How can a binder cover a few greasy side chains when charged groups lie all around them? Burying a hydrocarbon surface is generally favorable, but burying a charge without a partner is costly. That is the problem at this site on a BolA family transcriptional regulator from Pseudomonadota, and the binder here is a nanobody. All structures and effects on binding described below are computed, not measured.

Target sequence: MNNDKLISEVKELLSKRFNTTRIEIIDDSENHVGHSGNSGGAHLNLEIVSVDFEGLSRVERHKFIYKCLDGFIPVKIHALKVLALSPSEL

Starting nanobody: EVQLVESGGGLVQAGGSLRLSCVASGITVSSVVLAWYRQPPGNERDWVATINGGKTYYADSVKGRFTVSRDNAKNTLYLQMNSLEPEDTATYYCWDFNNAIWGQGTLVTVSS

The predicted pose of the binder on its target:
Amino acid sequence: MNNDKLISEVKELLSKRFNTTRIEIIDDSENHVGHSGNSGGAHLNLEIVSVDFEGLSRVERHKFIYKCLDGFIPVKIHALKVLALSPSEL
Amino acid sequence: EVQLVESGGGLVQAGGSLRLSCVASGITVSSVVLAWYRQPPGNERDWVATINGGKTYYADSVKGRFTVSRDNAKNTLYLQMNSLEPEDTATYYCWDFNNAIWGQGTLVTVSS
Repeated sequence: MNNDKLISEVKELLSKRFNTTRIEIIDDSENHVGHSGNSGGAHLNLEIVSVDFEGLSRVERHKFIYKCLDGFIPVKIHALKVLALSPSEL
Repeated sequence: EVQLVESGGGLVQAGGSLRLSCVASGITVSSVVLAWYRQPPGNERDWVATINGGKTYYADSVKGRFTVSRDNAKNTLYLQMNSLEPEDTATYYCWDFNNAIWGQGTLVTVSS
């Protein structure tokens, strides 16, 4: 699995954009073998906890996360599952 | 162009009060998520308070002492700081979450 640099770049960008207490990224790309080759974009599962999400709906949180990552989606990141939580929801 | 300009910082004795202002241009303060952050000398920025859709949220360290509010007619965000302590000494920043824009900051020094 050769997505480690991508994951590090995504974590760095998210931590600069959001005031985060936790970012976890799991590369789920091997569970999607058979898509147009393994050289396609990554399939990532993101869990992110940020105080910036207090009072935002799930839709709003996803909107801002995807906007932050728009230089990666859809080419480098083919699929992104997002769990975005505020500290009060833990 | 979105701009945020903080003011109202200064030197205050412990137990005192101070009101910070953040005047916005290029946005309507009621249409975005706004927050106050602070950066103590030699430390990282810490979240202080957020206002979104008329609801307010506070860090545990300031609950009951600080109040965030806005004045839509003046397009201004406020932070009322009461019962100030020396550990509240920091540069205070206004943050527009929607546009990812910081203000320039205003220094608050709380002396014992």

Residues are numbered sequentially along each chain, not by an antibody scheme. The target offers R17, V51, D52, E60, F64 and K67 on helices, and N19, E54, G55 and L56 on loops. The nanobody meets it with framework residues Y37 and W47, CDR2 residues N52 and Y57, and CDR3 residues F97, N98 and A100. Every change is made in the nanobody, and each mutant is compared with the current lead, initially the starting design.

## Mutant 1

What does Y57K + A100S do?

Prediction: It weakens binding. In the lead, binder Y57 lies against target E54 and G55, and binder A100 against target R17. Lysine might seem a natural partner for glutamate, but the mutant has no reliable docking arrangement, and neither change can be blamed alone.

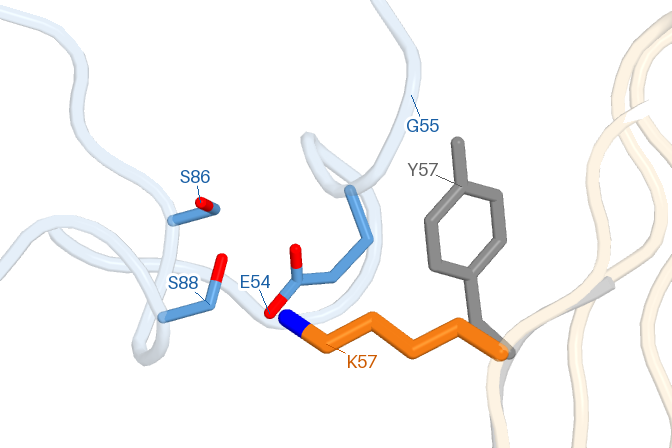
Y57K laid onto the earlier design's pose near target E54, G55, S86 and S88, with the old side chain gray, the new one orange and target residues blue. In every panel, a dashed line is a polar contact in that particular model; the description keeps to bonds found in a majority of the models.

## Mutant 2

How does Y57N fare on its own?

Prediction: It is a far poorer binder, with no dependable pose. Asparagine is small and polar, and probably cannot replace the broad ring that rests on the target's E54–G55 loop.

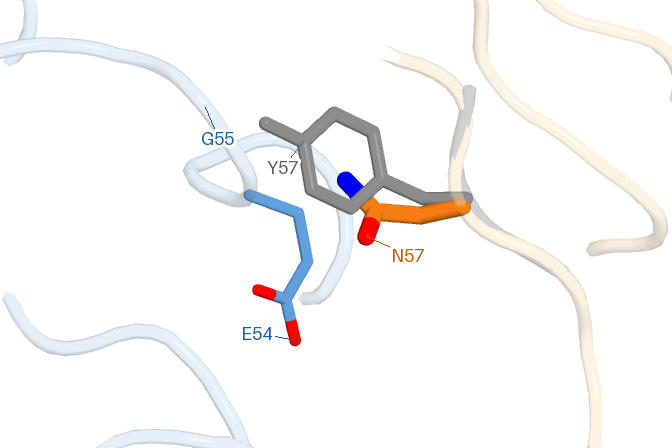
Y57N laid onto the earlier design's pose, beside target E54 and G55.

## Mutant 3

What follows from W95Y + N98S in CDR3?

Prediction: The pair is unfavorable. Binder W95 only grazes target R17 and D52, while binder N98 sits against target F64. Both side chains shrink and the pose becomes uncertain, so the contacts cannot say which loss matters.

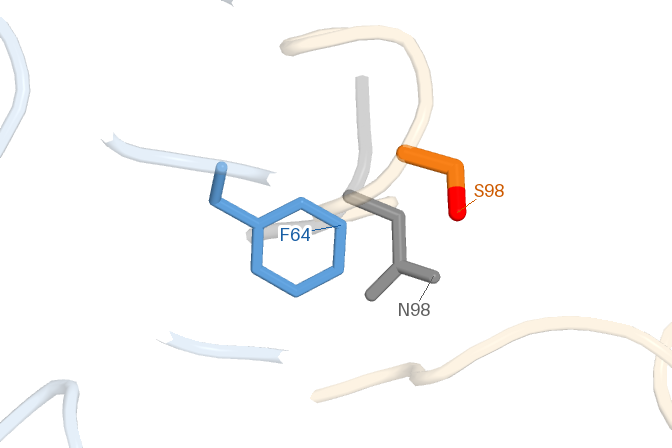
N98S with target F64.

## Mutant 4

Does F97M + A100V shift the balance?

Prediction: Binding is about unchanged, and the lead stays. Methionine keeps the backbone hydrogen bond to target R17 and the packing on F18, D52 and F64, but gives up the ring's packing on R17 and L56. Valine touches target R17 as alanine did. An aromatic ring at binder position 97 appears dispensable.

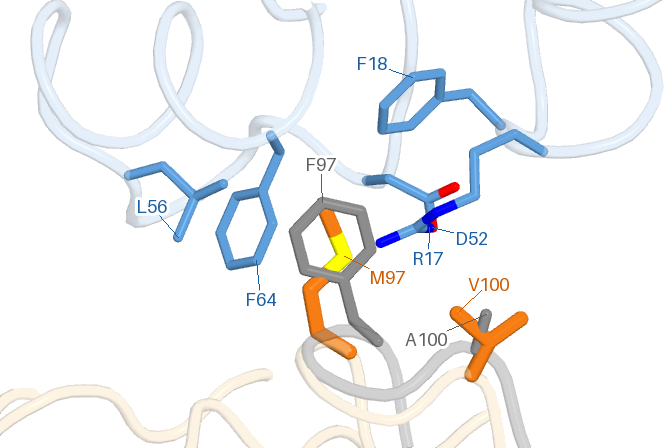
F97M + A100V with target R17, F18, D52, L56 and F64.

## Mutant 5

What about N98T?

Prediction: The change is roughly neutral and is not kept. Binder N98 rests on target F64, whereas threonine merely brushes F64 and R17, suggesting that the asparagine's contact contributes little.

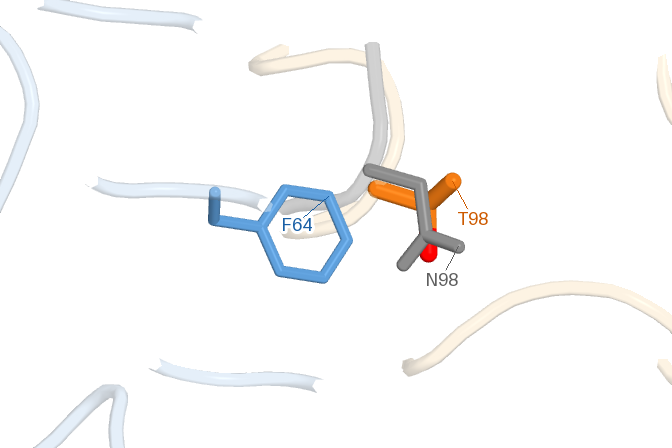
N98T beside target F64.

## Mutant 6

What happens with Y57T + F97L?

Prediction: This is a better binder, and it becomes the current lead. Leucine retains the backbone hydrogen bond to target R17 and fits against F18, D52, L56 and F64, losing only the packing on R17. Threonine touches target G55 but no longer E54. Binder N52, already bonded to the target G55 backbone, gains a hydrogen bond to target E60. The smaller side chains may let the nanobody settle differently, though their contributions are not separated here.

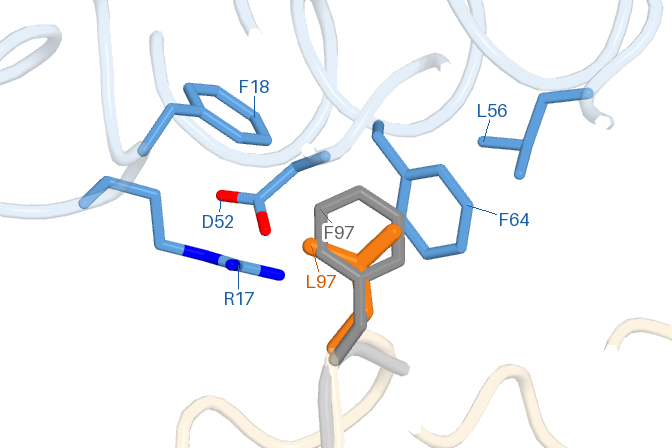
F97L among target R17, F18, D52, L56 and F64.

## Mutant 7

How does CDR2 respond to N52H + T57R?

Prediction: Binding is greatly weakened, and no trustworthy complex emerges. Histidine replaces the amide that bonds to target G55 and E60, while a long cation replaces the threonine on G55. Either could crowd this loop, despite the nearby acidic groups.

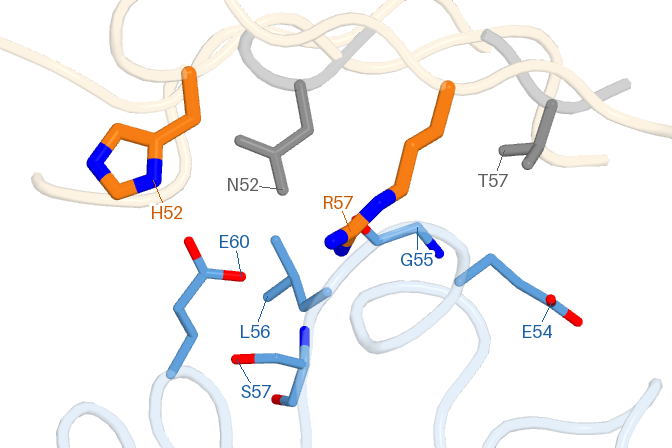
N52H + T57R with target E54, G55, L56, S57 and E60.

## Mutant 8

What does L97F do in this background?

Prediction: It is strongly unfavorable. Leucine's fit against target F18, D52, L56 and F64 gives way to an unresolved pose. This single change shows that leucine is preferred when binder position 57 is threonine. Phenylalanine does dock in the starting design, alongside binder Y57, so its effect seems to depend on context.

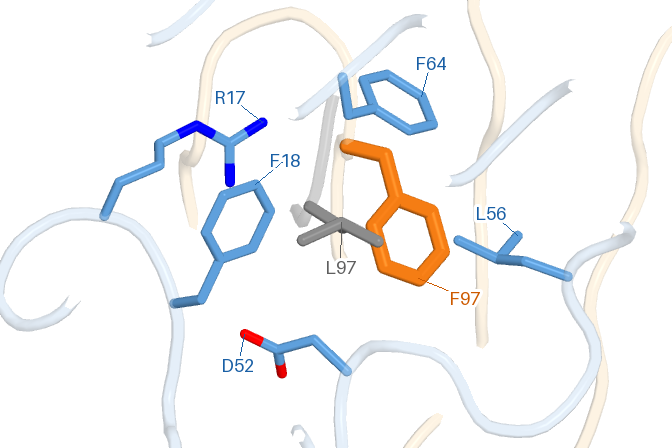
L97F with target R17, F18, D52, L56 and F64.

## Mutant 9

What is the effect of T50N + N98L?

Prediction: The mutant binds far more poorly. Binder T50 in CDR2 hardly reaches target E54, whereas asparagine hydrogen-bonds to its backbone. Leucine packs on target F64, as binder N98 did. These contacts do not explain the decline, and an added hydrogen bond is evidently no guarantee of a gain.

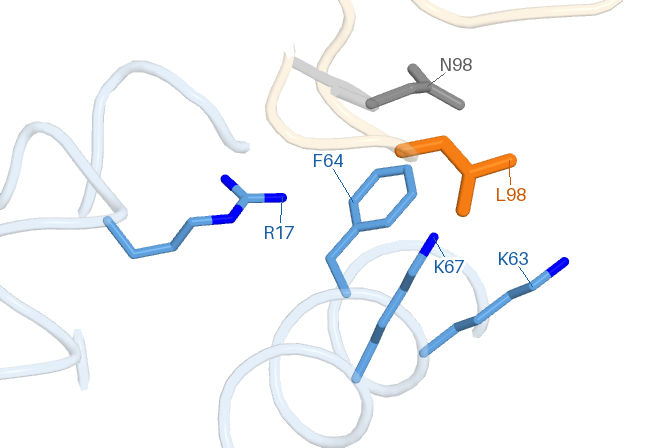
N98L with target R17, K63, F64 and K67.

## Mutant 10

Where does T57K + A100P lead?

Prediction: Binding weakens sharply, with no settled pose. Lysine replaces the compact contact with target G55, and proline may distort the CDR3 backbone beside target R17. Every mutant so far with a positive charge at binder position 57 has lost ground, but each carries a second change.

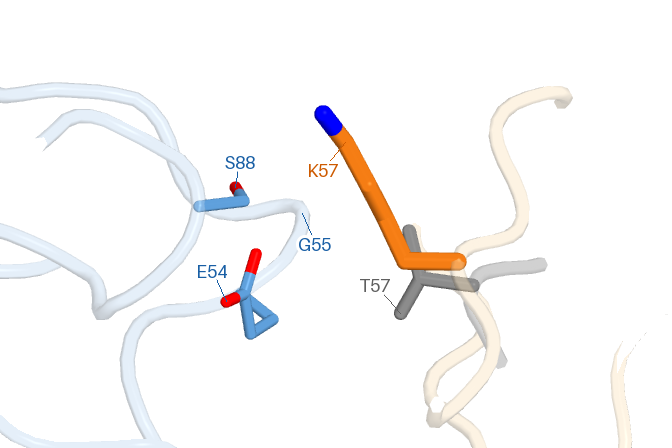
T57K near target E54, G55 and S88.

## Mutant 11

How does N52S + T57Y compare?

Prediction: It is a poorer binder. Tyrosine covers target E54 and G55 and hydrogen-bonds to the G55 backbone. Serine, however, only skims target E54, G55 and L56, losing asparagine's bonds to G55 and E60. It is plausibly too short to bridge them, and the tyrosine's contacts may not compensate.

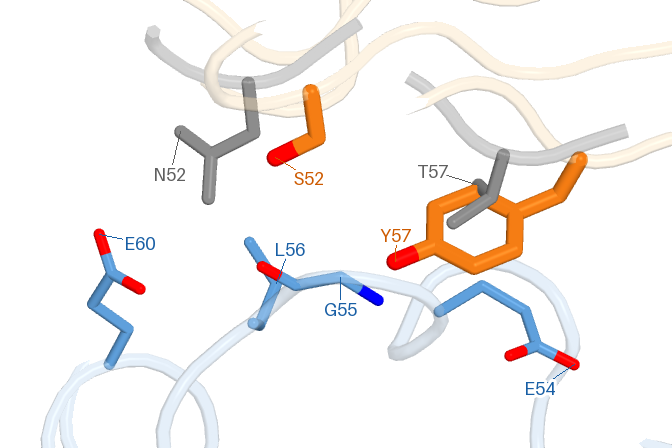
N52S + T57Y with target E54, G55, L56 and E60.

## Mutant 12

What does N52D alone do?

Prediction: It is highly unfavorable, and the docking becomes unreliable. Aspartate has nearly asparagine's shape but lacks the amide NH₂ that can donate hydrogen bonds to the target G55 backbone and E60. It also brings a negative charge toward E60. Both effects probably contribute.

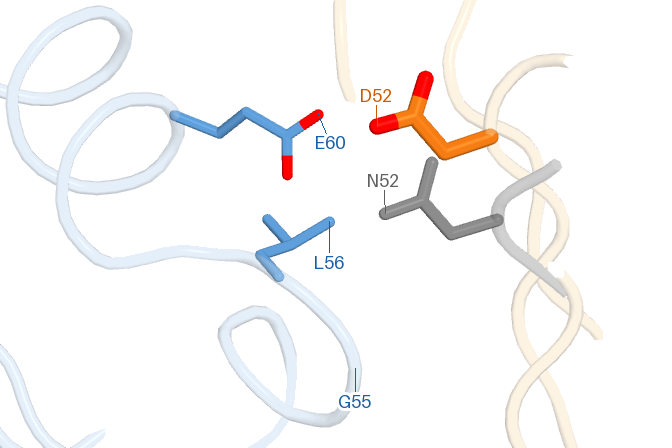
N52D facing target G55, L56 and E60.

## Mutant 13

What comes of V33I + W95L?

Prediction: Binding is much weaker, and no clear pose remains. In the current lead, binder V33 in CDR1 touches target L56, and binder W95 hydrogen-bonds to target D52. Isoleucine adds bulk, while leucine removes the indole ring and its donor. Either could be responsible.

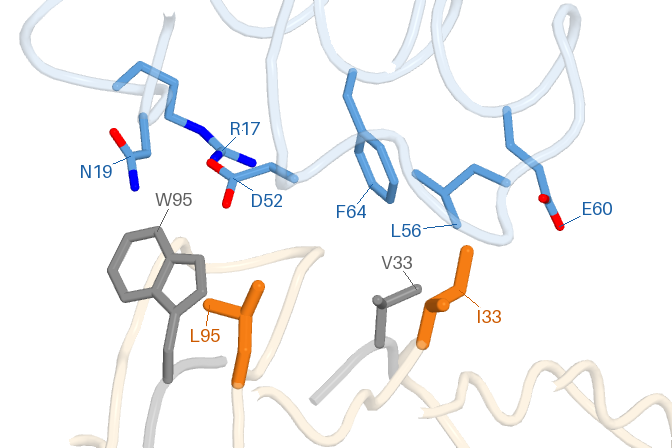
V33I + W95L with target R17, N19, D52, L56, E60 and F64.

## Mutant 14

How does N98S behave by itself?

Prediction: It strengthens binding and is carried into the lead. Serine still contacts target F64, and binder V33 now reaches F64 too, perhaps because the smaller side chain leaves room. The gain comes despite binder Y37 leaving target V51, binder L97 leaving target F18, and binder W95 losing its hydrogen bond to target D52. The same change appears in mutant 3, so that setback may reflect W95Y or the different background.

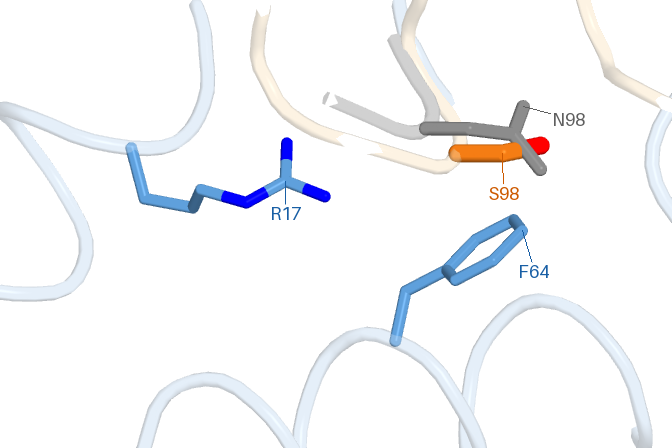
N98S beside target R17 and F64.

## Mutant 15

What does T50A + A100N bring?

Prediction: The pair is favorable and gives a new lead. Alanine drops threonine's marginal contact with target E54. Asparagine lies against target R17, as binder A100 did, and binder W95 now packs on target D52. A polar amide may suit the arginine's surroundings, or trimming position 50 may ease the fit, but neither change is tested alone.

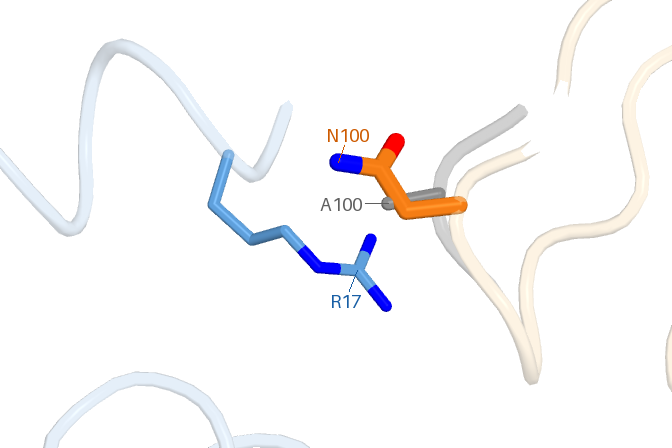
A100N beside target R17.

## Mutant 16

What results from S98R + N100L?

Prediction: This is a much poorer binder, whose placement is uncertain. Arginine puts a bulky cation where serine meets target F64, near the target's own basic residues, and leucine removes the polar group beside target R17. Crowding or repulsion is plausible but unproven.

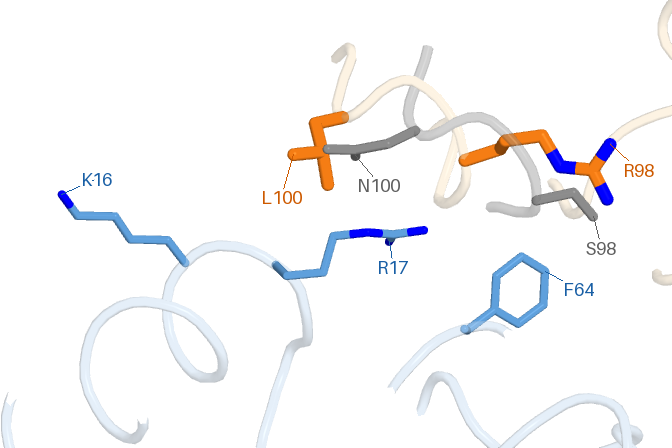
S98R + N100L with target K16, R17 and F64.

## Mutant 17

How does T57Y + N100A turn out?

Prediction: Binding is substantially weakened. Threonine touches target E54 in the lead, whereas tyrosine rests on G55, and alanine keeps the contact with target R17. Binder L97 regains target F18, but binder K55 leaves target G55 and binder W95 leaves target D52. Both restored residues come from the starting design, so their value seems to depend on the rest of the interface.

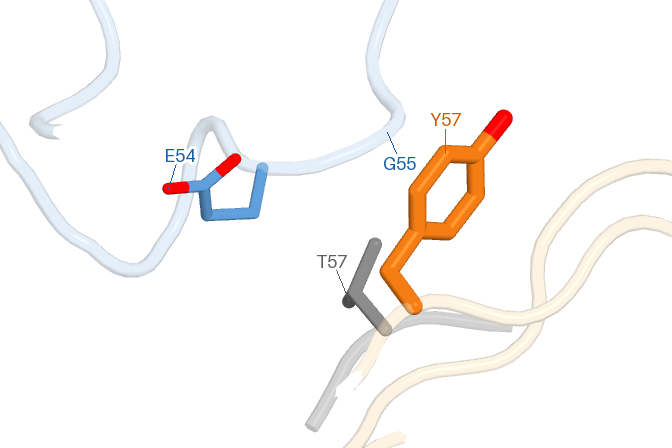
T57Y beside target E54 and G55.

## What this target wants

The best design is mutant 15, which carries T50A + Y57T + F97L + N98S + A100N. It is a far better predicted binder than the starting nanobody, and its interface is modelled with confidence.

Final nanobody: EVQLVESGGGLVQAGGSLRLSCVASGITVSSVVLAWYRQPPGNERDWVAAINGGKTTYADSVKGRFTVSRDNAKNTLYLQMNSLEPEDTATYYCWDLSNNIWGQGTLVTVSS

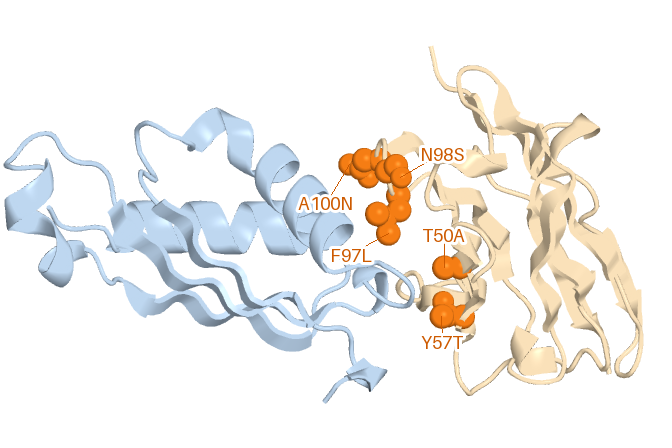
The whole final complex, with the target pale blue, the binder pale orange and side chains that differ from the start as orange spheres.

In CDR3, the predictions favor leucine at 97, packing on target D52 and F64 while its backbone bonds to R17. They favor a small serine at 98 against target F64, and retaining W95 against target D52. Asparagine at 100, beside target R17, is supported only together with alanine at 50.

In CDR2, they favor a neutral amide at 52 that bonds to both the target G55 backbone and E60. A compact threonine at 57 lies on target E54, although its support comes from paired changes, and binder K55 touches target G55. Completing the interface, binder V33 meets target L56, binder Y37 hydrogen-bonds to target N19 and D52, and binder W47 covers target V51 and E54.

The clearest predicted penalties are for aspartate at binder position 52, asparagine at 57, and phenylalanine at 97 alongside T57. Paired changes also caution against cations at 57, large side chains at 98 and replacing W95. Overall, the predictions favor compact packing and well-placed neutral hydrogen-bond donors over added bulk or charge.